# Shaping a nanobody against an SRPBCC domain-containing protein

The target is an SRPBCC domain-containing protein. Its site combines strands of mixed polar and nonpolar character, a hydrophobic helical patch, and loops bearing charged side chains. All structures and outcomes here come from computation, not from experiment.

Target sequence: MTSLYTDIEINVPKQKVWQILFHKQQWKYWNTFLFDCDSTLRFEQGKEVFLSLRRLPNEEETEFEPLVTQVQPGVCLSWVSSIPGFRSECVFDLQEIGVGRTKYVHKHSYSGMLSRVFLPFIREDELRGIKRMAWELKRYAEGF

Starting nanobody (VHH) binder: EVQLVESGGGLVQAGGSLRLSCVASGITLSLIYNAWYRQPPGNERDWVATIEVFFRKYADSVKGRFTVSRDNAKNTLYLQMNSLEPEDTATYYCWDKFNKIWGQGTLVTVSS

In silico complex, binder last:
């Protein structure tokens, strides 16, 4: 299993970070990594959503339909995407680390035999995208 | 012999739909990178759509109208084409990047 990971401190309460992250319909106003493709689908455990991503800022959007695995308000949002031989898990974690201070963690985990072939082609760009989103969330949440 | 065979092309009126299939023989399609390209008469081969594992990308000219998919059990790549326009007229090819092979193509003609 290979993981891509970033964290960042955001100087607002975790409930505010959660609301910004959870409202995928509003991602278009701040997020250049992840985009909502169907606003009628909500983050609900056991249901799919329709999203796209850009690993690099000027790339074509790449569409996918992950299955939501965890919705813990103010704490954790996770989803999985898989085919035979390849599984990708995305986890967002929020931790209160002080009054009005949140630690935001965004992690992608990959497993299965095909991950050895696929991951070398995308890992650097995916990590750039993950870090870019973390900074954009911080800026937006803090009012920049 | 390893080859990709496209089918499902034909003559259709503008606004119509077609579903193209690409079946691999002699080899399993890779689960990593498969694509559709098209070559309009007298022009270069243009990228149409890509499926990369479970990610999908589309050329701007077909976004919202075409859908690429794959059925791993049938070793088949699909292109669902809706709301066809005359400029979609082309020979459509499937591509498997991992095995580095092209299909022989299937002609789609869209009449006004």
């Amino acid at each position: 299993m290979t993981s891509l990971y970033t964290d960042i401190e955001i100087n607002v309460p975790k409930q505010k970070v959660w609301q910004i992250l959870f409202h995928k319909q509003q991602w278009k106003y701040w997020n250049t990594f992840l985009f909502d493709c169907d606003s009628t689908l909500r983050f609900e455990q056991g249901k799919e959503v329709f999203l796209s991503l850009r690993r690099l800022p000027n790339e074509e959007e790449t569409e996918f339909e992950p299955l939501v695995t965890q919705v813990q308000p103010g704490v954790c949002l996770s989803w999985v995407s898989s085919i035979p031989g390849f599984r990708s898990e995305c986890v967002f974690d929020l931790q209160e680390i002080g009054v009005g201070r949140t630690k935001y963690v965004h992690k992608h985990s990959y497993s299965g035999m095909l991950s050895r072939v696929f991951l070398p082609f995308i890992r650097e760009d995916e990590l750039r995208g993950i870090k870019r989103m973390a900074w954009e969330l911080k800026r937006y949440a803090e009012g920049f | 012999e390893v080859q990709l065979v496209e089918s499902g092309g034909g003559l259709v009126q503008a606004g119509g739909s077609l579903r193209l299939s690409c079946v691999a023989s002699g080899i399993t399609l890779s689960l990593i990178y498969n694509a559709w390209y098209r070559q309009p008469p007298g022009n270069e081969r243009d990228w149409v759509a890509t499926i990369e594992v479970f990610f999908r990308k589309y050329a701007d000219s077909v976004k919202g109208r075409f859908t690429v998919s794959r059925d791993n059990a049938k070793n088949t790549l699909y292109l669902q084409m809706n709301s066809l326009e005359p400029e979609d007229t082309a020979t459509y090819y499937c591509w498997d990047k991992f095995n580095k092979i092209w299909g022989q193509g299937t002609l789609v003609t869209v009449s006004s």

Residues are numbered sequentially along each chain, not by an antibody scheme.

## Step 1: I32M + F55Y

Q: Binder Ile32, in CDR1, touches target Val117. Binder Phe55, in CDR2, lies against target Leu53, Thr62, Phe64 and Phe118. With I32M + F55Y, would the modelled complex be more or less stable?

A: More stable, so both substitutions carry forward. Met32 reaches target Ile83, Leu114 and Phe118, while Tyr55 keeps the old contacts except Phe118. Binder Glu52 loses its salt bridge to target Arg55. Methionine's reach may help, but neither substitution can be credited alone.

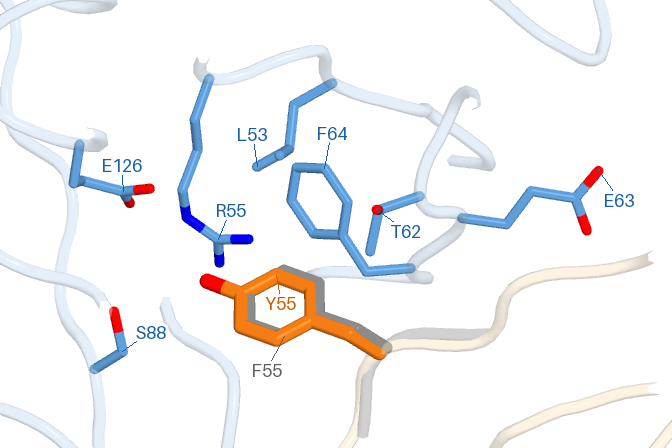
F55Y, with the old side chain gray, the new one orange, and target residues including Leu53, Thr62 and Phe64 blue. In every panel, a dashed line is a polar contact in that particular model; some don't hold up in repeat predictions, and the text doesn't count them.

## Step 2: M32W + K57N

Q: Binder Met32 meets target Ile83, Leu114 and Phe118, and CDR2's Lys57 rests on target Thr62. What is the predicted effect of M32W + K57N on binding?

A: Negative, and the pair is dropped. No reliable bound arrangement emerges, so crowding by the bulky tryptophan is only a guess.

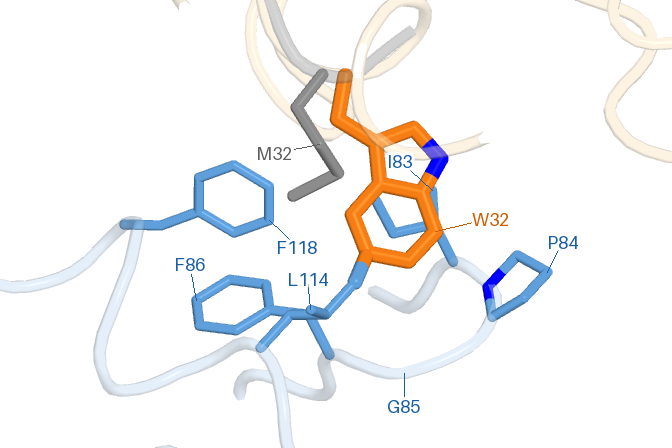
M32W beside target Ile83, Phe86, Leu114 and Phe118.

## Step 3: F54Y + F98L

Q: CDR2's Phe54 covers target Ser81, Ser82, Ile83, Phe86 and Ser88, and CDR3's Phe98 touches target Val117. Is F54Y + F98L predicted to give a stronger binder, a weaker binder, or no change?

A: A weaker binder, so neither stays. Tyr54 hydrogen-bonds to target Ser88, and Leu98 still meets target Val117. The bond may not repay the cost of stripping water from a hydroxyl, or leucine may pack less well.

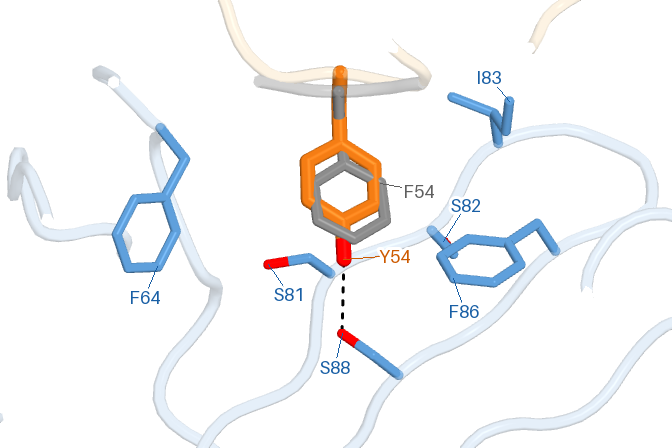
F54Y among target Ser81, Ile83, Phe86 and Ser88.

## Step 4: V53T + R56Y

Q: CDR2's Val53 nestles among target Ile83, Phe86 and Phe118. Binder Arg56 makes a backbone-to-backbone hydrogen bond with target Glu63 and a salt bridge with Glu65. Would V53T + R56Y help or hurt the modelled interaction?

A: Neither, really, and the pair is not kept. Thr53, shaped like valine, holds the same contacts. Tyr56 retains the backbone bond, lies along target Glu63 to Glu65 and hydrogen-bonds to Glu65, perhaps offsetting the lost salt bridge.

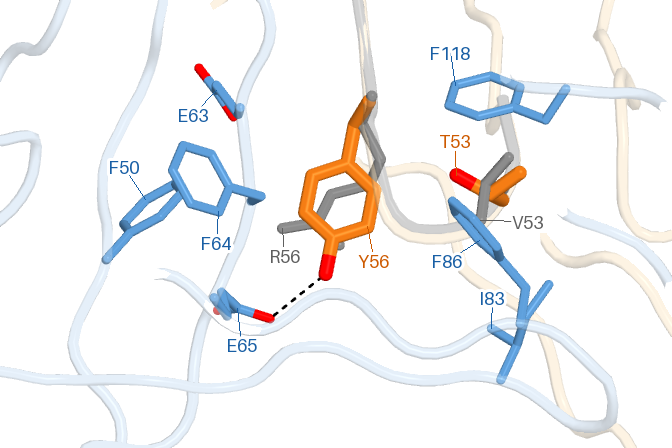
V53T + R56Y with target Glu63, Glu65, Ile83 and Phe86.

## Step 5: Y33L

Q: CDR1's Tyr33 leans on target Phe118. If Y33L goes into the binder, is the complex predicted to be more or less stable?

A: More stable, giving the best design so far. Leu33 itself makes no lasting target contact, but binder Leu31 now reaches target Ile83 and Leu114, and binder Glu52 meets target Phe118. Removing the ring may let these residues settle closer.

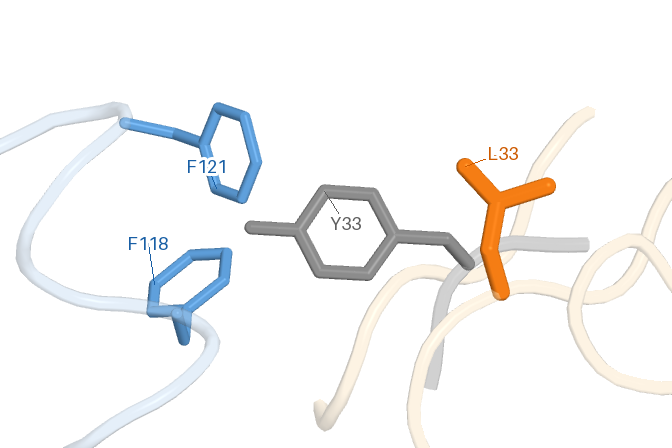
Y33L near target Phe118 and Phe121.

## Step 6: M32I + L33Y + Y55F + N99R

Q: Binder Met32 now touches target Leu114, Val117 and Phe118, and binder Tyr55 touches target Thr62, Phe64 and Phe118. Binder Leu33 and Asn99 (CDR3) have no steady partners. What is the computed effect of M32I + L33Y + Y55F + N99R on binding?

A: Strongly negative, so the set is discarded. Ile32 and Phe55 both miss target Phe118, Tyr33 finds target Phe121, and Arg99 stays unengaged. Binder Leu31 loses its contacts. Undoing the earlier gains probably accounts for much of this, though arginine may contribute.

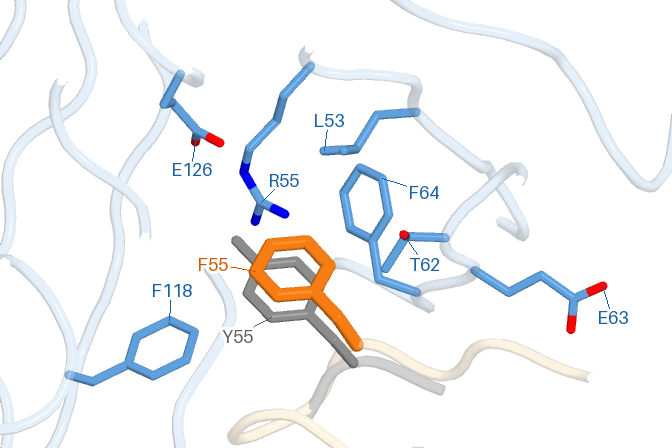
Y55F with target Leu53, Thr62, Phe64 and Phe118.

## Step 7: M32Y

Q: Binder Met32 lies on the target's helical Leu114, Val117 and Phe118. Where does the prediction put M32Y: stronger binder, weaker binder, or no change?

A: No real change, so methionine stays. Tyrosine touches the same residues, suggesting that this patch accepts either a flexible chain or a flat ring.

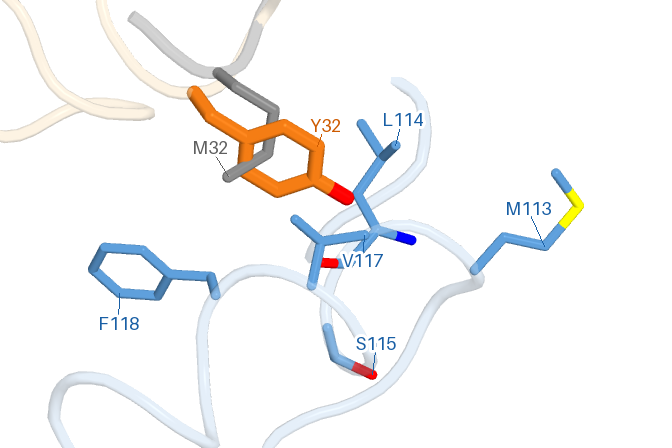
M32Y beside target Leu114, Val117 and Phe118.

## Step 8: Y55H

Q: Binder Tyr55 spans target Thr62, Phe64 and Phe118. Would Y55H help or hurt the predicted interaction?

A: It hurts greatly, and tyrosine stays. The variant cannot be placed on the target with confidence. Histidine's smaller, more polar ring plausibly suits the target's phenylalanines poorly.

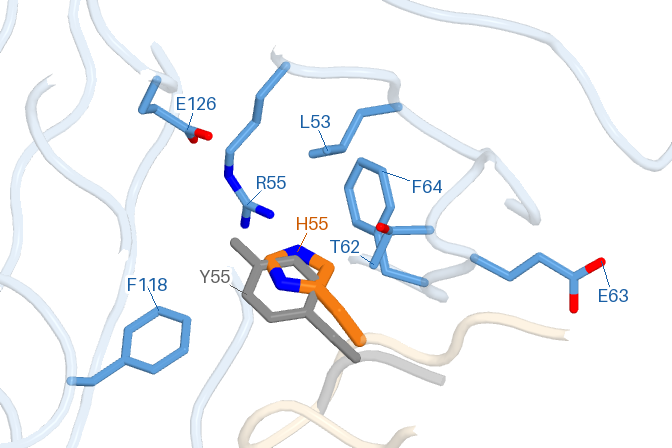
Y55H with target Thr62, Phe64 and Phe118.

## Step 9: Y55W

Q: Y55W puts a larger ring where binder Tyr55 meets target Thr62, Phe64 and Phe118. Would the modelled complex be more or less stable?

A: Less stable, so it is set aside. Trp55 gains target Phe86 and Ile122 but leaves Phe118. Binder Leu31 and Phe54 lose target Ile83, and binder Met32 loses target Phe118, suggesting that the bulk displaces neighbouring contacts.

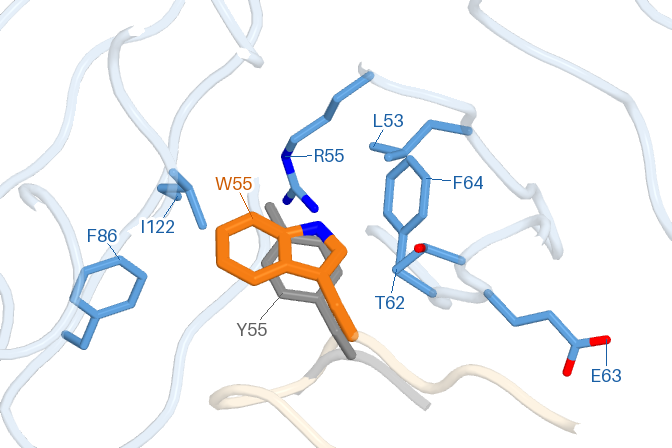
Y55W among target Thr62, Phe64, Phe86 and Ile122.

## Step 10: V53I + Y55M

Q: Binder Val53 contacts target Ile83, Phe86 and Phe118, while binder Tyr55 links target Phe118 to Thr62 and Phe64. What is the expected effect of V53I + Y55M on binding?

A: Negative, and neither is kept. Ile53 preserves valine's contacts, but Met55 trades target Phe118 for target Leu53, and binder Phe54 slips off target Ser82 and Ile83. The missing ring is the likelier cause, though it is not isolated here.

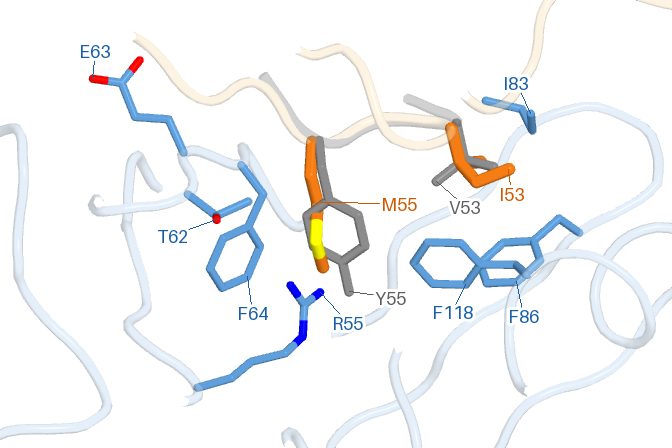
V53I + Y55M with target Phe64, Ile83, Phe86 and Phe118.

## Step 11: V53L + K57R

Q: Binder Val53 sits against target Ile83, Phe86 and Phe118, and binder Lys57 against target Thr62. Is V53L + K57R computed to bind more strongly, more weakly, or about the same?

A: More strongly, and both carry forward. Leu53 adds target Leu114 to its contacts, while Arg57 stays on target Thr62. Leucine may bridge strand and helix better, although arginine could share the credit.

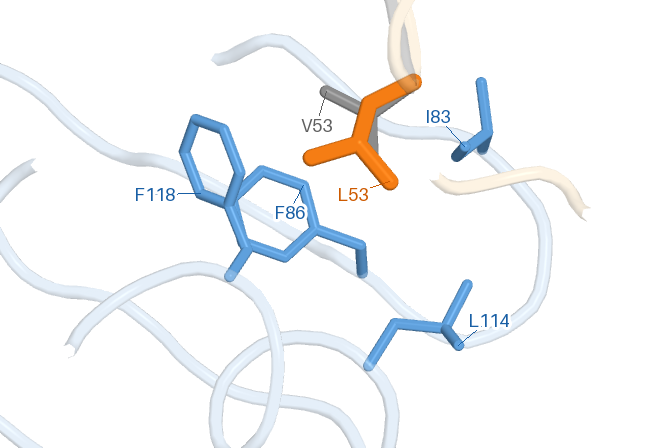
V53L among target Ile83, Phe86, Leu114 and Phe118.

## Step 12: L31M + F54R + Y55L + R56K

Q: CDR1's Leu31 touches target Ile83 and Leu114. Binder Phe54 covers target Ser81 to Ile83 and Phe86, binder Tyr55 meets target Thr62, Phe64 and Phe118, and binder Arg56 bonds to target Glu63 and Glu65. Would L31M + F54R + Y55L + R56K help or hurt the modelled interaction?

A: It hurts badly and is dropped. There is no dependable structure to explain why, but losing both rings and putting a charge near hydrophobic residues are plausible costs.

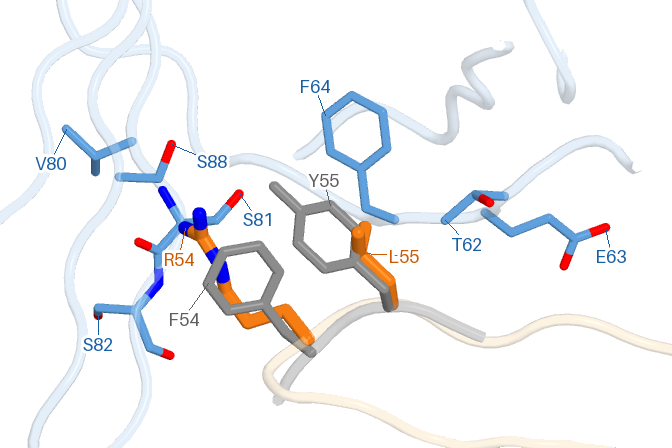
F54R + Y55L laid onto the earlier design's pose, near target Thr62, Phe64, Ser81 and Ser88.

## Step 13: L29F + N34V + L53I + F54M

Q: CDR1's Leu29 and Asn34 make no steady target contact. Binder Leu53 touches target Ile83, Phe86, Leu114 and Phe118, and binder Phe54 covers target Ser81 to Ile83 and Phe86. With L29F + N34V + L53I + F54M, is the predicted complex more or less stable?

A: More stable, making this the best design so far. Ile53 and Met54 keep their predecessors' contacts, and Val34 remains unengaged. Phe29 reaches target Leu114 as binder Leu31 lets go. Binder Leu33 gains target Val117 and Phe121, and binder Tyr55 gains target Phe86. Broader coverage of the helical patch may explain the combined gain.

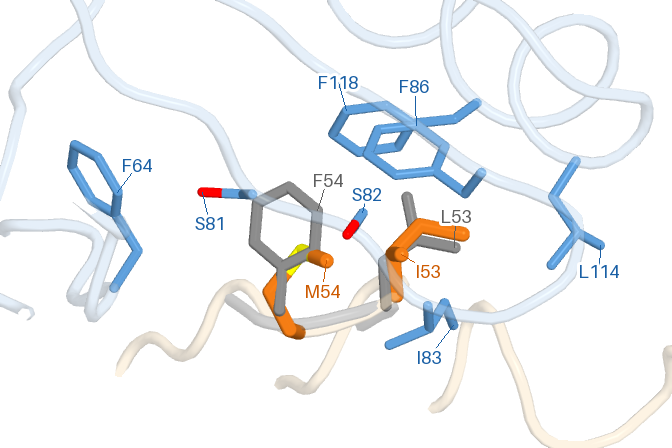
L53I + F54M with target Ser81, Ile83, Phe86 and Leu114.

## Step 14: M32L + K97Y

Q: Binder Met32 now touches target Leu114, and CDR3's Lys97 lies against target Phe121. What is the predicted effect of M32L + K97Y on binding?

A: Strongly negative, so neither stays. Leu32 meets target Leu114 and Val117, but binder Leu33 loses that valine and Tyr97 finds no steady partner. Either substitution could be disturbing the fit along the helical patch.

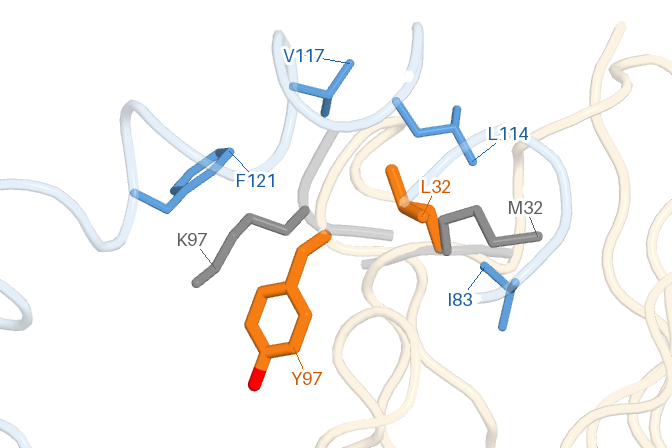
M32L + K97Y near target Leu114, Val117 and Phe121.

## Step 15: L33F + Y55N + R57Q + Y58D

Q: Binder Leu33 touches target Val117 and Phe121, and binder Tyr55 meets target Thr62, Phe64, Phe86 and Phe118. Binder Arg57 rests on target Glu60 and hydrogen-bonds to Thr62, close to the target's like-charged Arg55. CDR2's Tyr58 only grazes target Glu60 and Glu63. Is L33F + Y55N + R57Q + Y58D predicted to be a stronger binder, a weaker binder, or unchanged?

A: A much weaker binder, and it is rejected. Its placement is too uncertain to read contacts from. Losing the Tyr55 ring and putting aspartate near the target's glutamates may outweigh any relief of arginine repulsion.

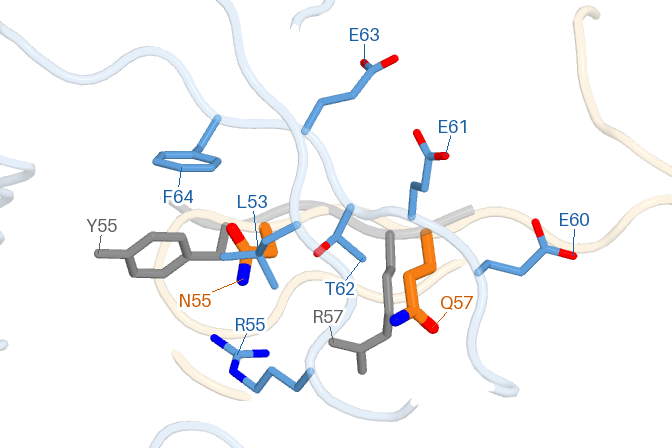
Y55N + R57Q with target Arg55, Glu60, Thr62 and Phe64.

## What this target wants

The best design overall comes from step 13. It carries L29F + I32M + Y33L + N34V + V53I + F54M + F55Y + K57R and is predicted to bind far better than the start, with a confidently modelled interface.

Final sequence: EVQLVESGGGLVQAGGSLRLSCVASGITFSLMLVAWYRQPPGNERDWVATIEIMYRRYADSVKGRFTVSRDNAKNTLYLQMNSLEPEDTATYYCWDKFNKIWGQGTLVTVSS

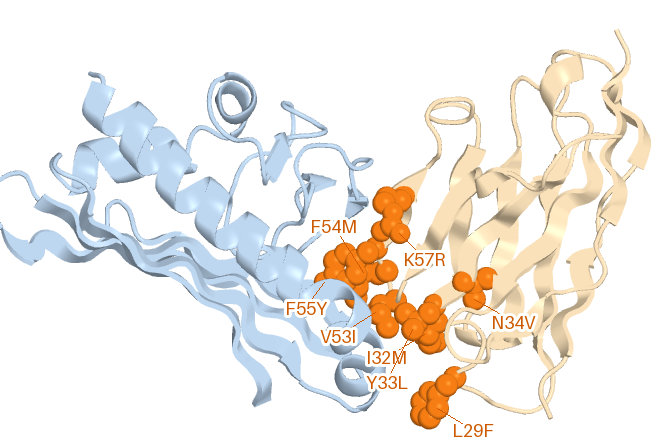
The final complex, with the target pale blue, the binder pale orange, and side chains that differ from the start as orange spheres.

The predictions favor an interface centred on CDR2. Binder position 55 does best with tyrosine against target Phe64 and Phe118. Position 53 suits a branched hydrophobic residue between strand and helix, and position 54 takes phenylalanine or methionine over target Ile83 and Phe86. At the polar edge, binder Arg56 pairs with the target's Glu63 backbone and Glu65 side chain, while binder Arg57 bonds to target Thr62.

Along the helical patch, they favor nonpolar packing from binder Phe29, methionine or tyrosine at 32, and leucine rather than tyrosine at 33, supported by Lys97 and Phe98.

They most clearly disfavor histidine or tryptophan at binder position 55. Polar groups at 54, tryptophan at 32, tyrosine at 97 and aspartate at 58 also deserve caution, though each fares poorly only in combinations that leave its own role uncertain.